# Side-chain swaps in a nanobody against a Ferrimonas CBS domain protein

An aspartate on a helix lends its negative charge to an otherwise largely uncharged site on the target, a CBS domain-containing protein from Ferrimonas. The binder is a nanobody. All structures and outcomes below are predictions of a structural model, and none has been checked by experiment.

Target sequence: MTRFQKVADYMHPPKVVLAPTQTITDALAIMQQSQAGWAPVVDSRNQLVGVLTEHDLLIDLWCCDYRPSMDLTVQELMQQQVVALSPRDLIRDLAEQICIDVEQVYPTSVMGRATALCSLSLKERVRQSKPAKPHQYPVVENGQLVGTMSRHDLLRALSPLYGESVAKAS

Starting nanobody: QVQLQESGGGLVQPGGSLRLSCAASGTISRNSYLGWYRQAPGKERELVASILGDTYINYAESVEGRFTISRDNVKNTLYLQMNSLKPEDTAMYYCRDFTDGSWGQGTQVTVSS

Predicted complex (target, then binder):
Amino acid sequence: MTRFQKVADYMHPPKVVLAPTQTITDALAIMQQSQAGWAPVVDSRNQLVGVLTEHDLLIDLWCCDYRPSMDLTVQELMQQQVVALSPRDLIRDLAEQICIDVEQVYPTSVMGRATALCSLSLKERVRQSKPAKPHQYPVVENGQLVGTMSRHDLLRALSPLYGESVAKAS
Amino acid sequence: QVQLQESGGGLVQPGGSLRLSCAASGTISRNSYLGWYRQAPGKERELVASILGDTYINYAESVEGRFTISRDNVKNTLYLQMNSLKPEDTAMYYCRDFTDGSWGQGTQVTVSS
Repeated sequence: MTRFQKVADYMHPPKVVLAPTQTITDALAIMQQSQAGWAPVVDSRNQLVGVLTEHDLLIDLWCCDYRPSMDLTVQELMQQQVVALSPRDLIRDLAEQICIDVEQVYPTSVMGRATALCSLSLKERVRQSKPAKPHQYPVVENGQLVGTMSRHDLLRALSPLYGESVAKAS
Repeated sequence: QVQLQESGGGLVQPGGSLRLSCAASGTISRNSYLGWYRQAPGKERELVASILGDTYINYAESVEGRFTISRDNVKNTLYLQMNSLKPEDTAMYYCRDFTDGSWGQGTQVTVSS
């Protein structure tokens, strides 16, 4: 059953979507209106260009000593290296991709990371630090935003396995 | 820089309807993201509705199902169709271009019995 279920079967239409050129003030108004802590960013052709999160906003406030620029735009704060799903991705294959932190399970060389980080200012190192794995992911097809999917959606897709195990035991 | 001008406000009874318009000057292809804000007396401006291109539309919970945002790219005009108006909708309504942060001058909507 879960062998054939795809991201497309459980994803949601994009609800909160931002543009890279809009100000952070306007982006916050949209995100707060929908109580969203996460939003994909698309250009005028609906190409995914980034993701903006509450984490990004809080880090910027710390980096600017709580005196943010009023002209600051989404593209200046957004994460540009975004893990995206395909609507054709199989549900069963997603646990490693979106739930497992490979660096915690298979740590890379500490010296390699330390050497790369030493070339950056403290604020740059903070901005490049990775947050915990995201709870929401954009779904893209040919670069086009077509949906969103969360860890909750993944669990909803897989939850029958817990009930199926119970049914088999009966 | 885009200049914005709102119109269509007025006095209306509860349950009535109004259609607000926001005419934009200049080229609006860069203005693919537009919105309506409102400000009631003694309150801060709040976002009412937004539209990105023709695709992504958001509404405040308080107006969802009653208000409809739309745009006409040929006329460079943003609209807000307001139905089932309530006294709580009384406010000055502003359009805003999210790309360059331009505001219109506002149009008053008053809903009273």

Residues are numbered sequentially along each chain, without an antibody numbering scheme. The aspartate is the target's Asp26, which shares its helix with Ala29, Ile30, Gln33 and Ser34. The site also includes the loop from Pro14 to Thr23 and the stretch from Val42 to Asn46. Every swap is made in the nanobody and compared with the baseline, the best design up to that point.

## 1. Leu52Ile

Leu52Ile ranks lower than the starting baseline. Leu52, in CDR2, lightly brushes the target's Val17, Leu18, Ala19 and Val42, and the variant cannot be placed reliably. Isoleucine is equally hydrophobic but branches nearer the backbone, which may suit this patch less well.

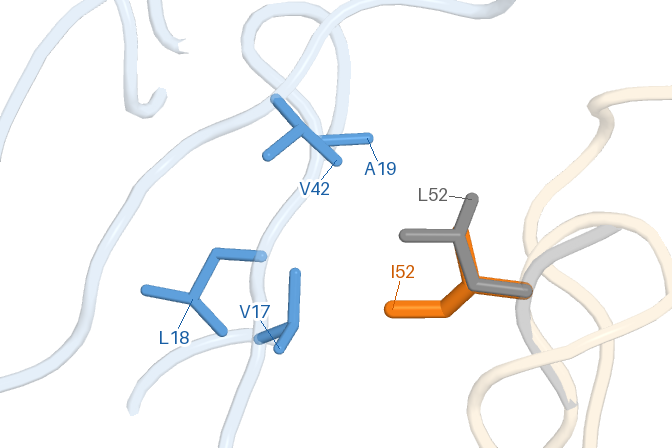
Leu52Ile overlaid on the baseline pose near target Val17, Leu18, Ala19 and Val42, with the old side chain gray, the new one orange and target residues blue. Each close-up shows one of several predicted models, with close polar atoms joined by dashes; the discussion ignores those that don't recur across predictions.

## 2. Tyr56Pro

Tyr56Pro is expected to reduce affinity. Tyr56, in CDR2, rests against the target's Pro14, Val17 and Asn46 and hydrogen-bonds to Asn46. Proline has neither the aromatic face nor the hydroxyl, and it constrains the backbone. The resulting pose is uncertain.

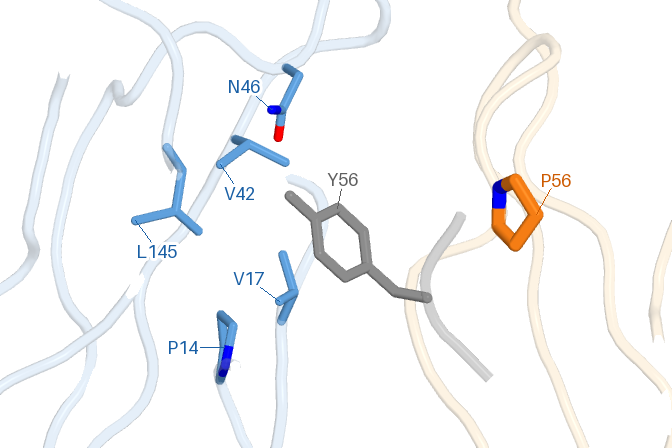
Tyr56Pro with target Pro14, Val17 and Asn46.

## 3. Tyr56His

The calculation disfavors Tyr56His and finds no dependable binding geometry for it. Histidine is aromatic and can hydrogen-bond, but it is shorter and more polar than tyrosine. It may be unable to cover the target's Pro14 and Val17 while reaching Asn46.

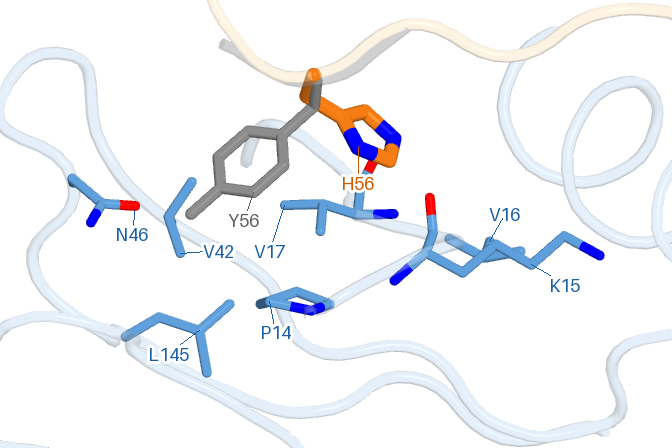
Tyr56His overlaid on the baseline pose near target Pro14, Val17 and Asn46.

## 4. Arg96Phe/Thr99Ile

Arg96Phe/Thr99Ile is predicted to destabilize the complex. In CDR3, Arg96 forms a salt bridge with the target's Asp26, while Thr99 only grazes the target's Thr21. The variant has no well-defined pose. Loss of the charge pair is a plausible cause, although the two swaps are not separated.

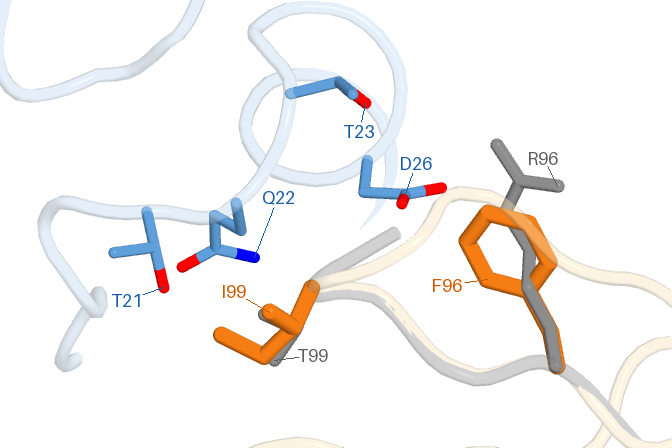
Arg96Phe/Thr99Ile overlaid on the baseline pose near target Thr21 and Asp26.

## 5. Phe98Thr

Phe98Thr ranks lower, and its placement is unreliable. The ring of Phe98, in CDR3, lies against Asp26 and Ile30 on the target helix. A small, polar threonine probably leaves much of that surface uncovered.

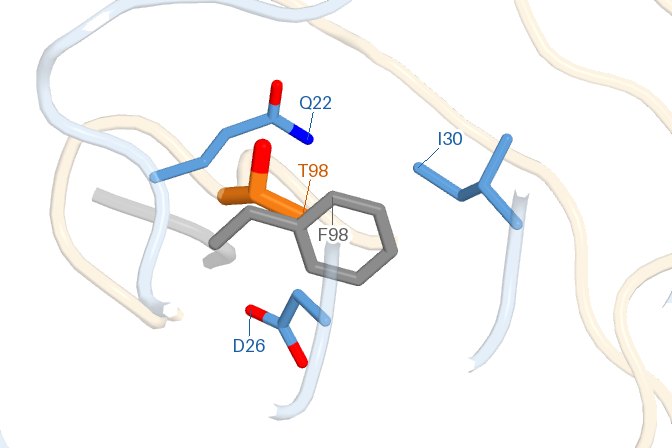
Phe98Thr with target Gln22, Asp26 and Ile30.

## 6. Leu52Ile/Phe98Tyr

Lower affinity is predicted for Leu52Ile/Phe98Tyr, whose pose is unresolved. Tyrosine adds a hydroxyl to the ring that meets the target's Asp26 and Ile30. Because Leu52Ile is already unfavorable alone, this design says little about that hydroxyl.

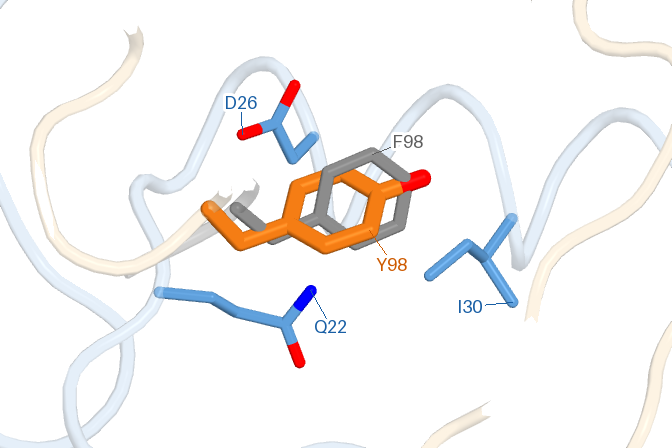
Phe98Tyr overlaid on the baseline pose near target Gln22, Asp26 and Ile30.

## 7. Tyr56Ile

Tyr56Ile is disfavored by the calculation, which leaves its position on the target in doubt. Isoleucine offers nonpolar surface to the target's Pro14 and Val17, but its side chain cannot hydrogen-bond to Asn46. Hydrophobicity alone appears insufficient here.

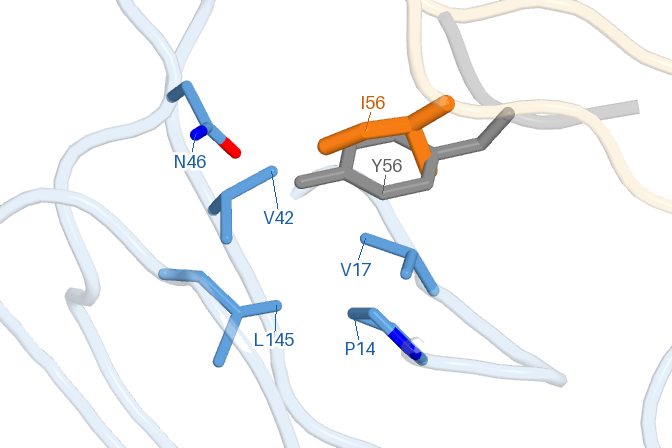
Tyr56Ile with target Pro14, Val17 and Asn46.

## 8. Thr99Glu

Thr99Glu is expected to enhance affinity and becomes the baseline. Thr99 makes only glancing contact with the target's Thr21, and the longer, charged glutamate skims both Thr21 and Ala19. Such slight contacts do not explain the gain.

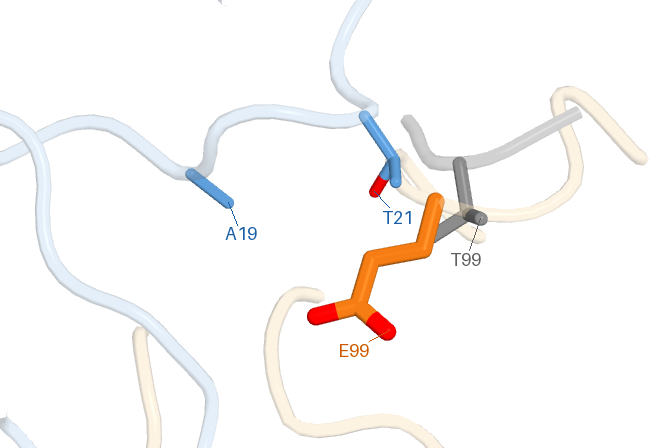
Thr99Glu with target Ala19 and Thr21.

## 9. Arg30Ser/Phe98Tyr

Arg30Ser/Phe98Tyr ranks far lower than the baseline and yields no trustworthy pose. Arg30, in CDR1, has no persistent contact with the target, whereas Phe98 now meets the target's Gln22 as well as Asp26 and Ile30. An added hydroxyl may fit poorly there, but an indirect role for Arg30 cannot be excluded.

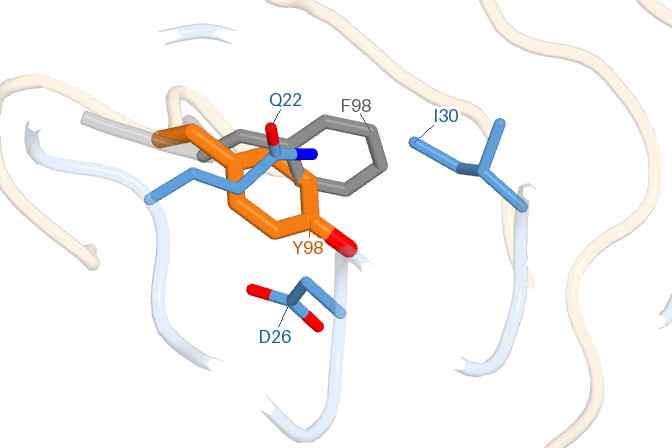
Phe98Tyr overlaid on the baseline pose near target Gln22, Asp26 and Ile30.

## 10. Ser32Ile

Ser32Ile is predicted to destabilize the complex. Ser32, in CDR1, just reaches the target's Ser44, and the variant's pose is uncertain. A bulkier nonpolar group may suit this polar edge poorly, though so faint a contact offers little evidence.

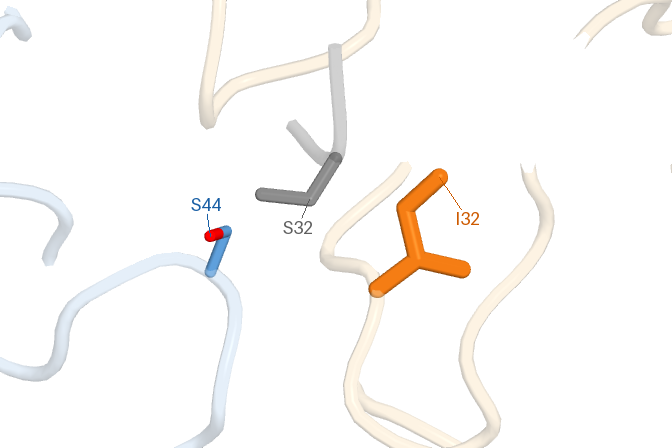
Ser32Ile with target Ser44.

## 11. Tyr33Ser

Tyr33Ser is strongly favored by the calculation and is carried forward with Glu99. Tyr33, in CDR1, hydrogen-bonds to the backbone of the target's Val17 and lies against Leu18, Ala19, Gln22 and Ile30. Serine retains only Gln22, to which it hydrogen-bonds.

The gains appear elsewhere in the nanobody. Ser50 now meets the target's Ile30, Leu52 settles against its Ala19, and Phe98 forms a backbone-to-backbone hydrogen bond with its Thr23. This suggests that the tyrosine, despite its own contacts, holds neighboring residues away from the target.

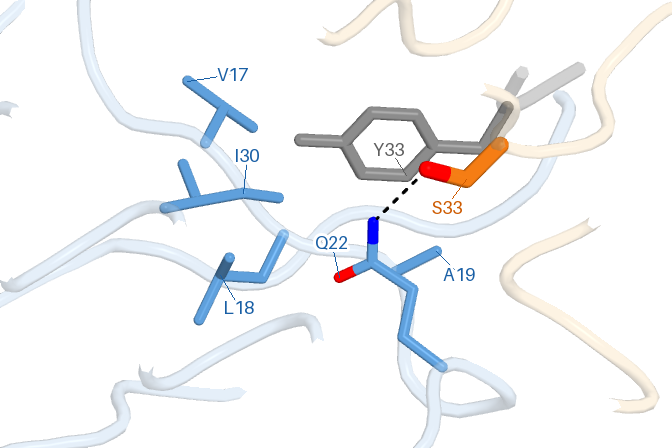
Tyr33Ser with target Val17, Leu18, Ala19, Gln22 and Ile30.

## 12. Leu52Phe/Gly53Leu

Leu52Phe/Gly53Leu is predicted to stabilize the complex, and both swaps join the baseline. Phe52 keeps leucine's contacts with the target's Val17, Leu18 and Ala19 and extends to Val42. Leu53 leans against the target's Ser44 and Asn46, where glycine makes no lasting contact.

The nanobody's Ala60 also gains a backbone hydrogen bond to the target's Gln33. The target's Gln22 loses its hydrogen bond and close contact with Ser33 but gains contact with Phe98. Broader coverage by CDR2 probably accounts for the improvement, although neither swap can be credited alone.

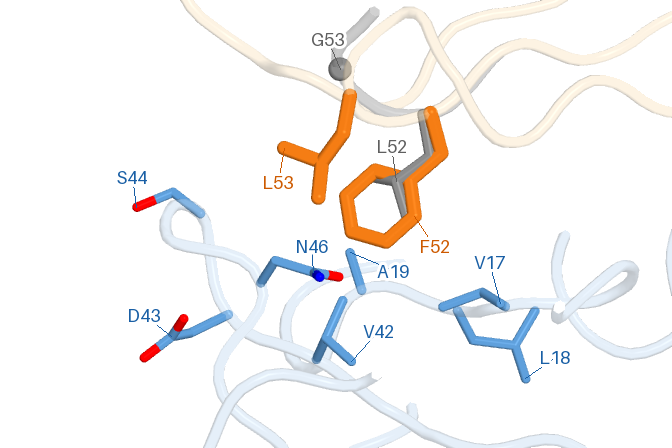
Leu52Phe/Gly53Leu with target Val17, Leu18, Ala19, Val42, Ser44 and Asn46.

## 13. Ser33Arg

A large loss of affinity is expected from Ser33Arg. Ser33 now only grazes the target's Ala19 and Gln22, whereas arginine hydrogen-bonds to Gln22 and the Val17 backbone and touches Ile30. However, the nanobody's Ser50 and Asn58 both lose contact with Ile30, and Ala60 loses its bond to the target's Gln33. As with tyrosine, a large side chain seems to make contacts at its neighbors' expense.

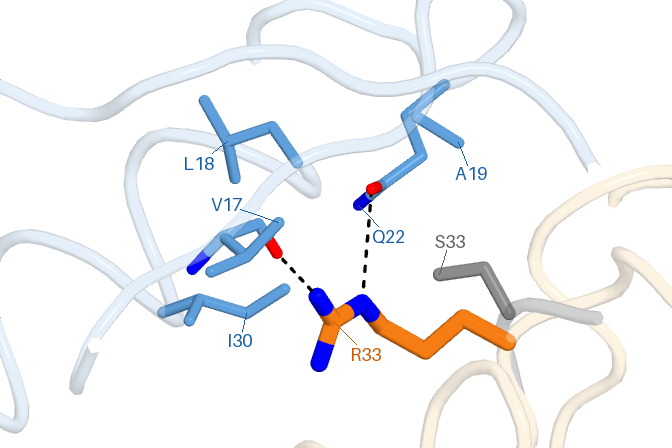
Ser33Arg with target Val17, Gln22 and Ile30.

## 14. Phe52Ser

Phe52Ser ranks far lower, with no convincing placement on the target. Phe52 covers the target's Val17, Leu18, Ala19 and Val42, all of them nonpolar. Serine is probably too small and polar to bury this patch.

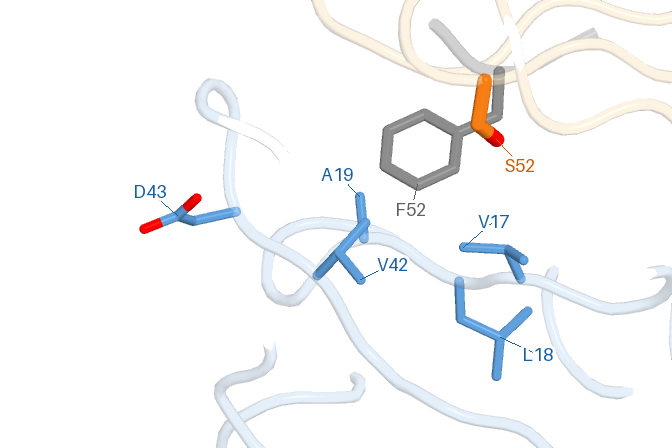
Phe52Ser with target Val17, Leu18, Ala19 and Val42.

## 15. Tyr56Asn

Tyr56Asn is expected to reduce affinity. Asparagine hydrogen-bonds to the target backbone at Pro14, Lys15 and Val17 and stays against Val17. It gives up tyrosine's ring contact with Pro14 and its interactions with Asn46, and the nanobody's Asn58 loses contact with the target's Ile30. The new hydrogen bonds apparently do not compensate.

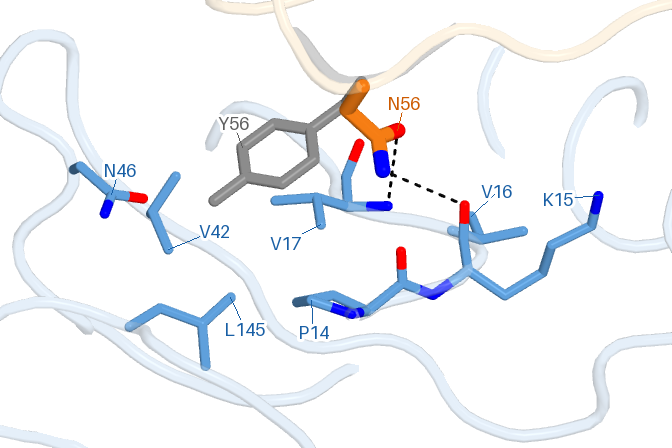
Tyr56Asn with target Pro14, Lys15, Val17 and Asn46.

## 16. Tyr59Trp

Tyr59Trp ranks about level with the baseline and is not retained. Both rings at this CDR2 position make only marginal contact with the target's Gln33, so the extra bulk seems to go unused.

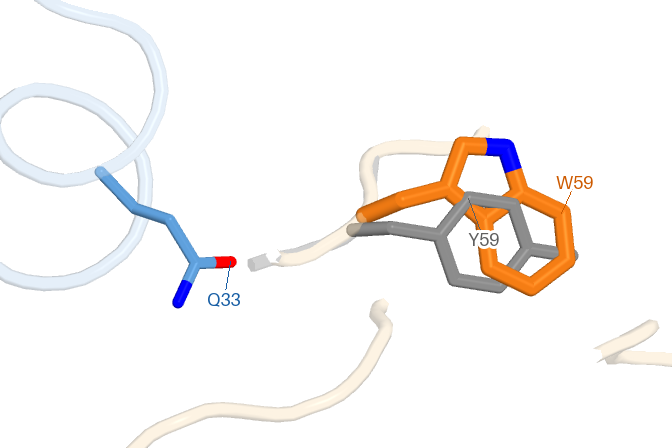
Tyr59Trp with target Gln33.

## 17. Tyr59Phe

Predicted affinity is essentially unchanged by Tyr59Phe, and the baseline keeps tyrosine. A backbone hydrogen bond to the target's Gln33 replaces the faint contact but brings no evident benefit. The tyrosine hydroxyl appears dispensable.

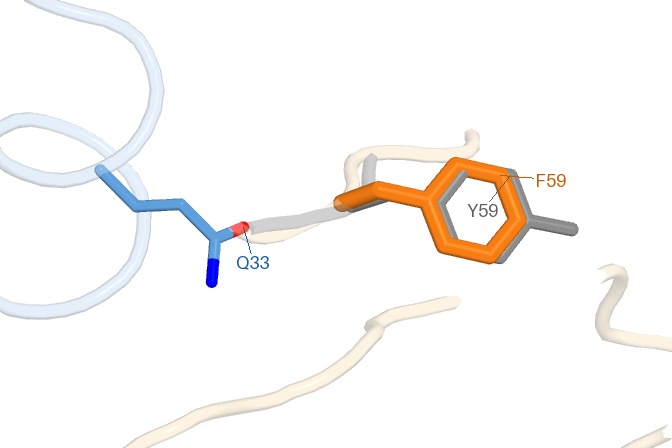
Tyr59Phe with target Gln33.

## 18. Ser33His

The calculation disfavors Ser33His. Histidine hydrogen-bonds to the target's Gln22, which serine only brushes. Meanwhile, the nanobody's Phe98 loses its contact with Gln22 and its backbone bond to the target's Thr23, and Ala60 loses its bond to the target's Gln33. Bulk at position 33 again appears to disturb the surrounding fit.

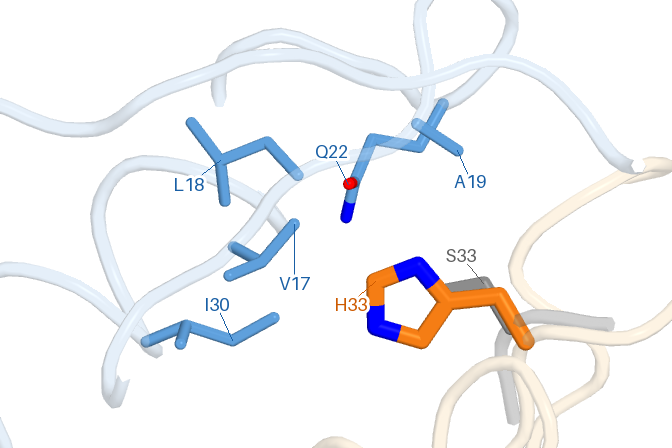
Ser33His with target Ala19, Gln22 and Ile30.

## The best design

Design 12 ranks highest overall and far above the start, with a confidently predicted interface. It carries Tyr33Ser/Leu52Phe/Gly53Leu/Thr99Glu.

Final nanobody: QVQLQESGGGLVQPGGSLRLSCAASGTISRNSSLGWYRQAPGKERELVASIFLDTYINYAESVEGRFTISRDNVKNTLYLQMNSLKPEDTAMYYCRDFEDGSWGQGTQVTVSS

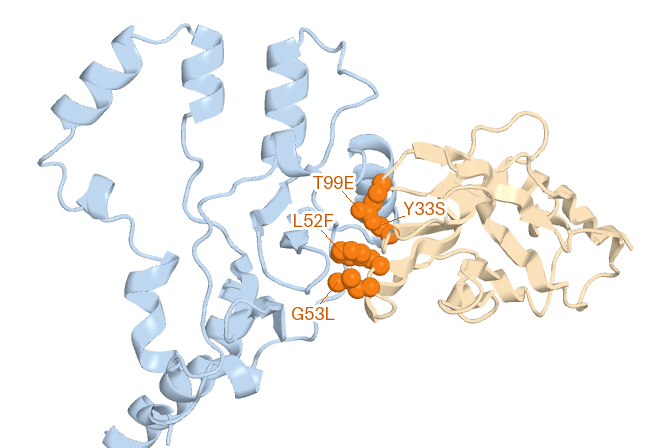
The final complex, with the target pale blue, the nanobody pale orange and the side chains that differ from the start as orange spheres.

## What the predictions favor on this target

Along the target helix, the favored design pairs Asp26 with a salt bridge from Arg96 and a hydrogen bond from Tyr37. The nonpolar ring of Phe98 covers the target's Gln22, Asp26 and Ile30. The nanobody's Leu47, Ser50, Asn58 and Ala60 complete the contacts with the helix from Ala29 to Ser34, though none is varied here.

Over the target loops, the predictions favor a large hydrophobic residue at nanobody position 52, with phenylalanine accompanied by Leu53. Position 56 does best with tyrosine, which combines a broad ring with a hydrogen bond to the target's Asn46. Glutamate is preferred to threonine at position 99 and hydrogen-bonds to the target's Thr21 in the final model. Position 59 accepts all three aromatic residues tried.

The predictions argue against shrinking the rings at nanobody positions 52, 56 and 98, against isoleucine at 32 or 52 and, less directly, against removing Arg96. They also favor keeping position 33 small: tyrosine, arginine and histidine each hydrogen-bond to the target, yet all rank below serine, probably because serine leaves room for the rest of the interface to close.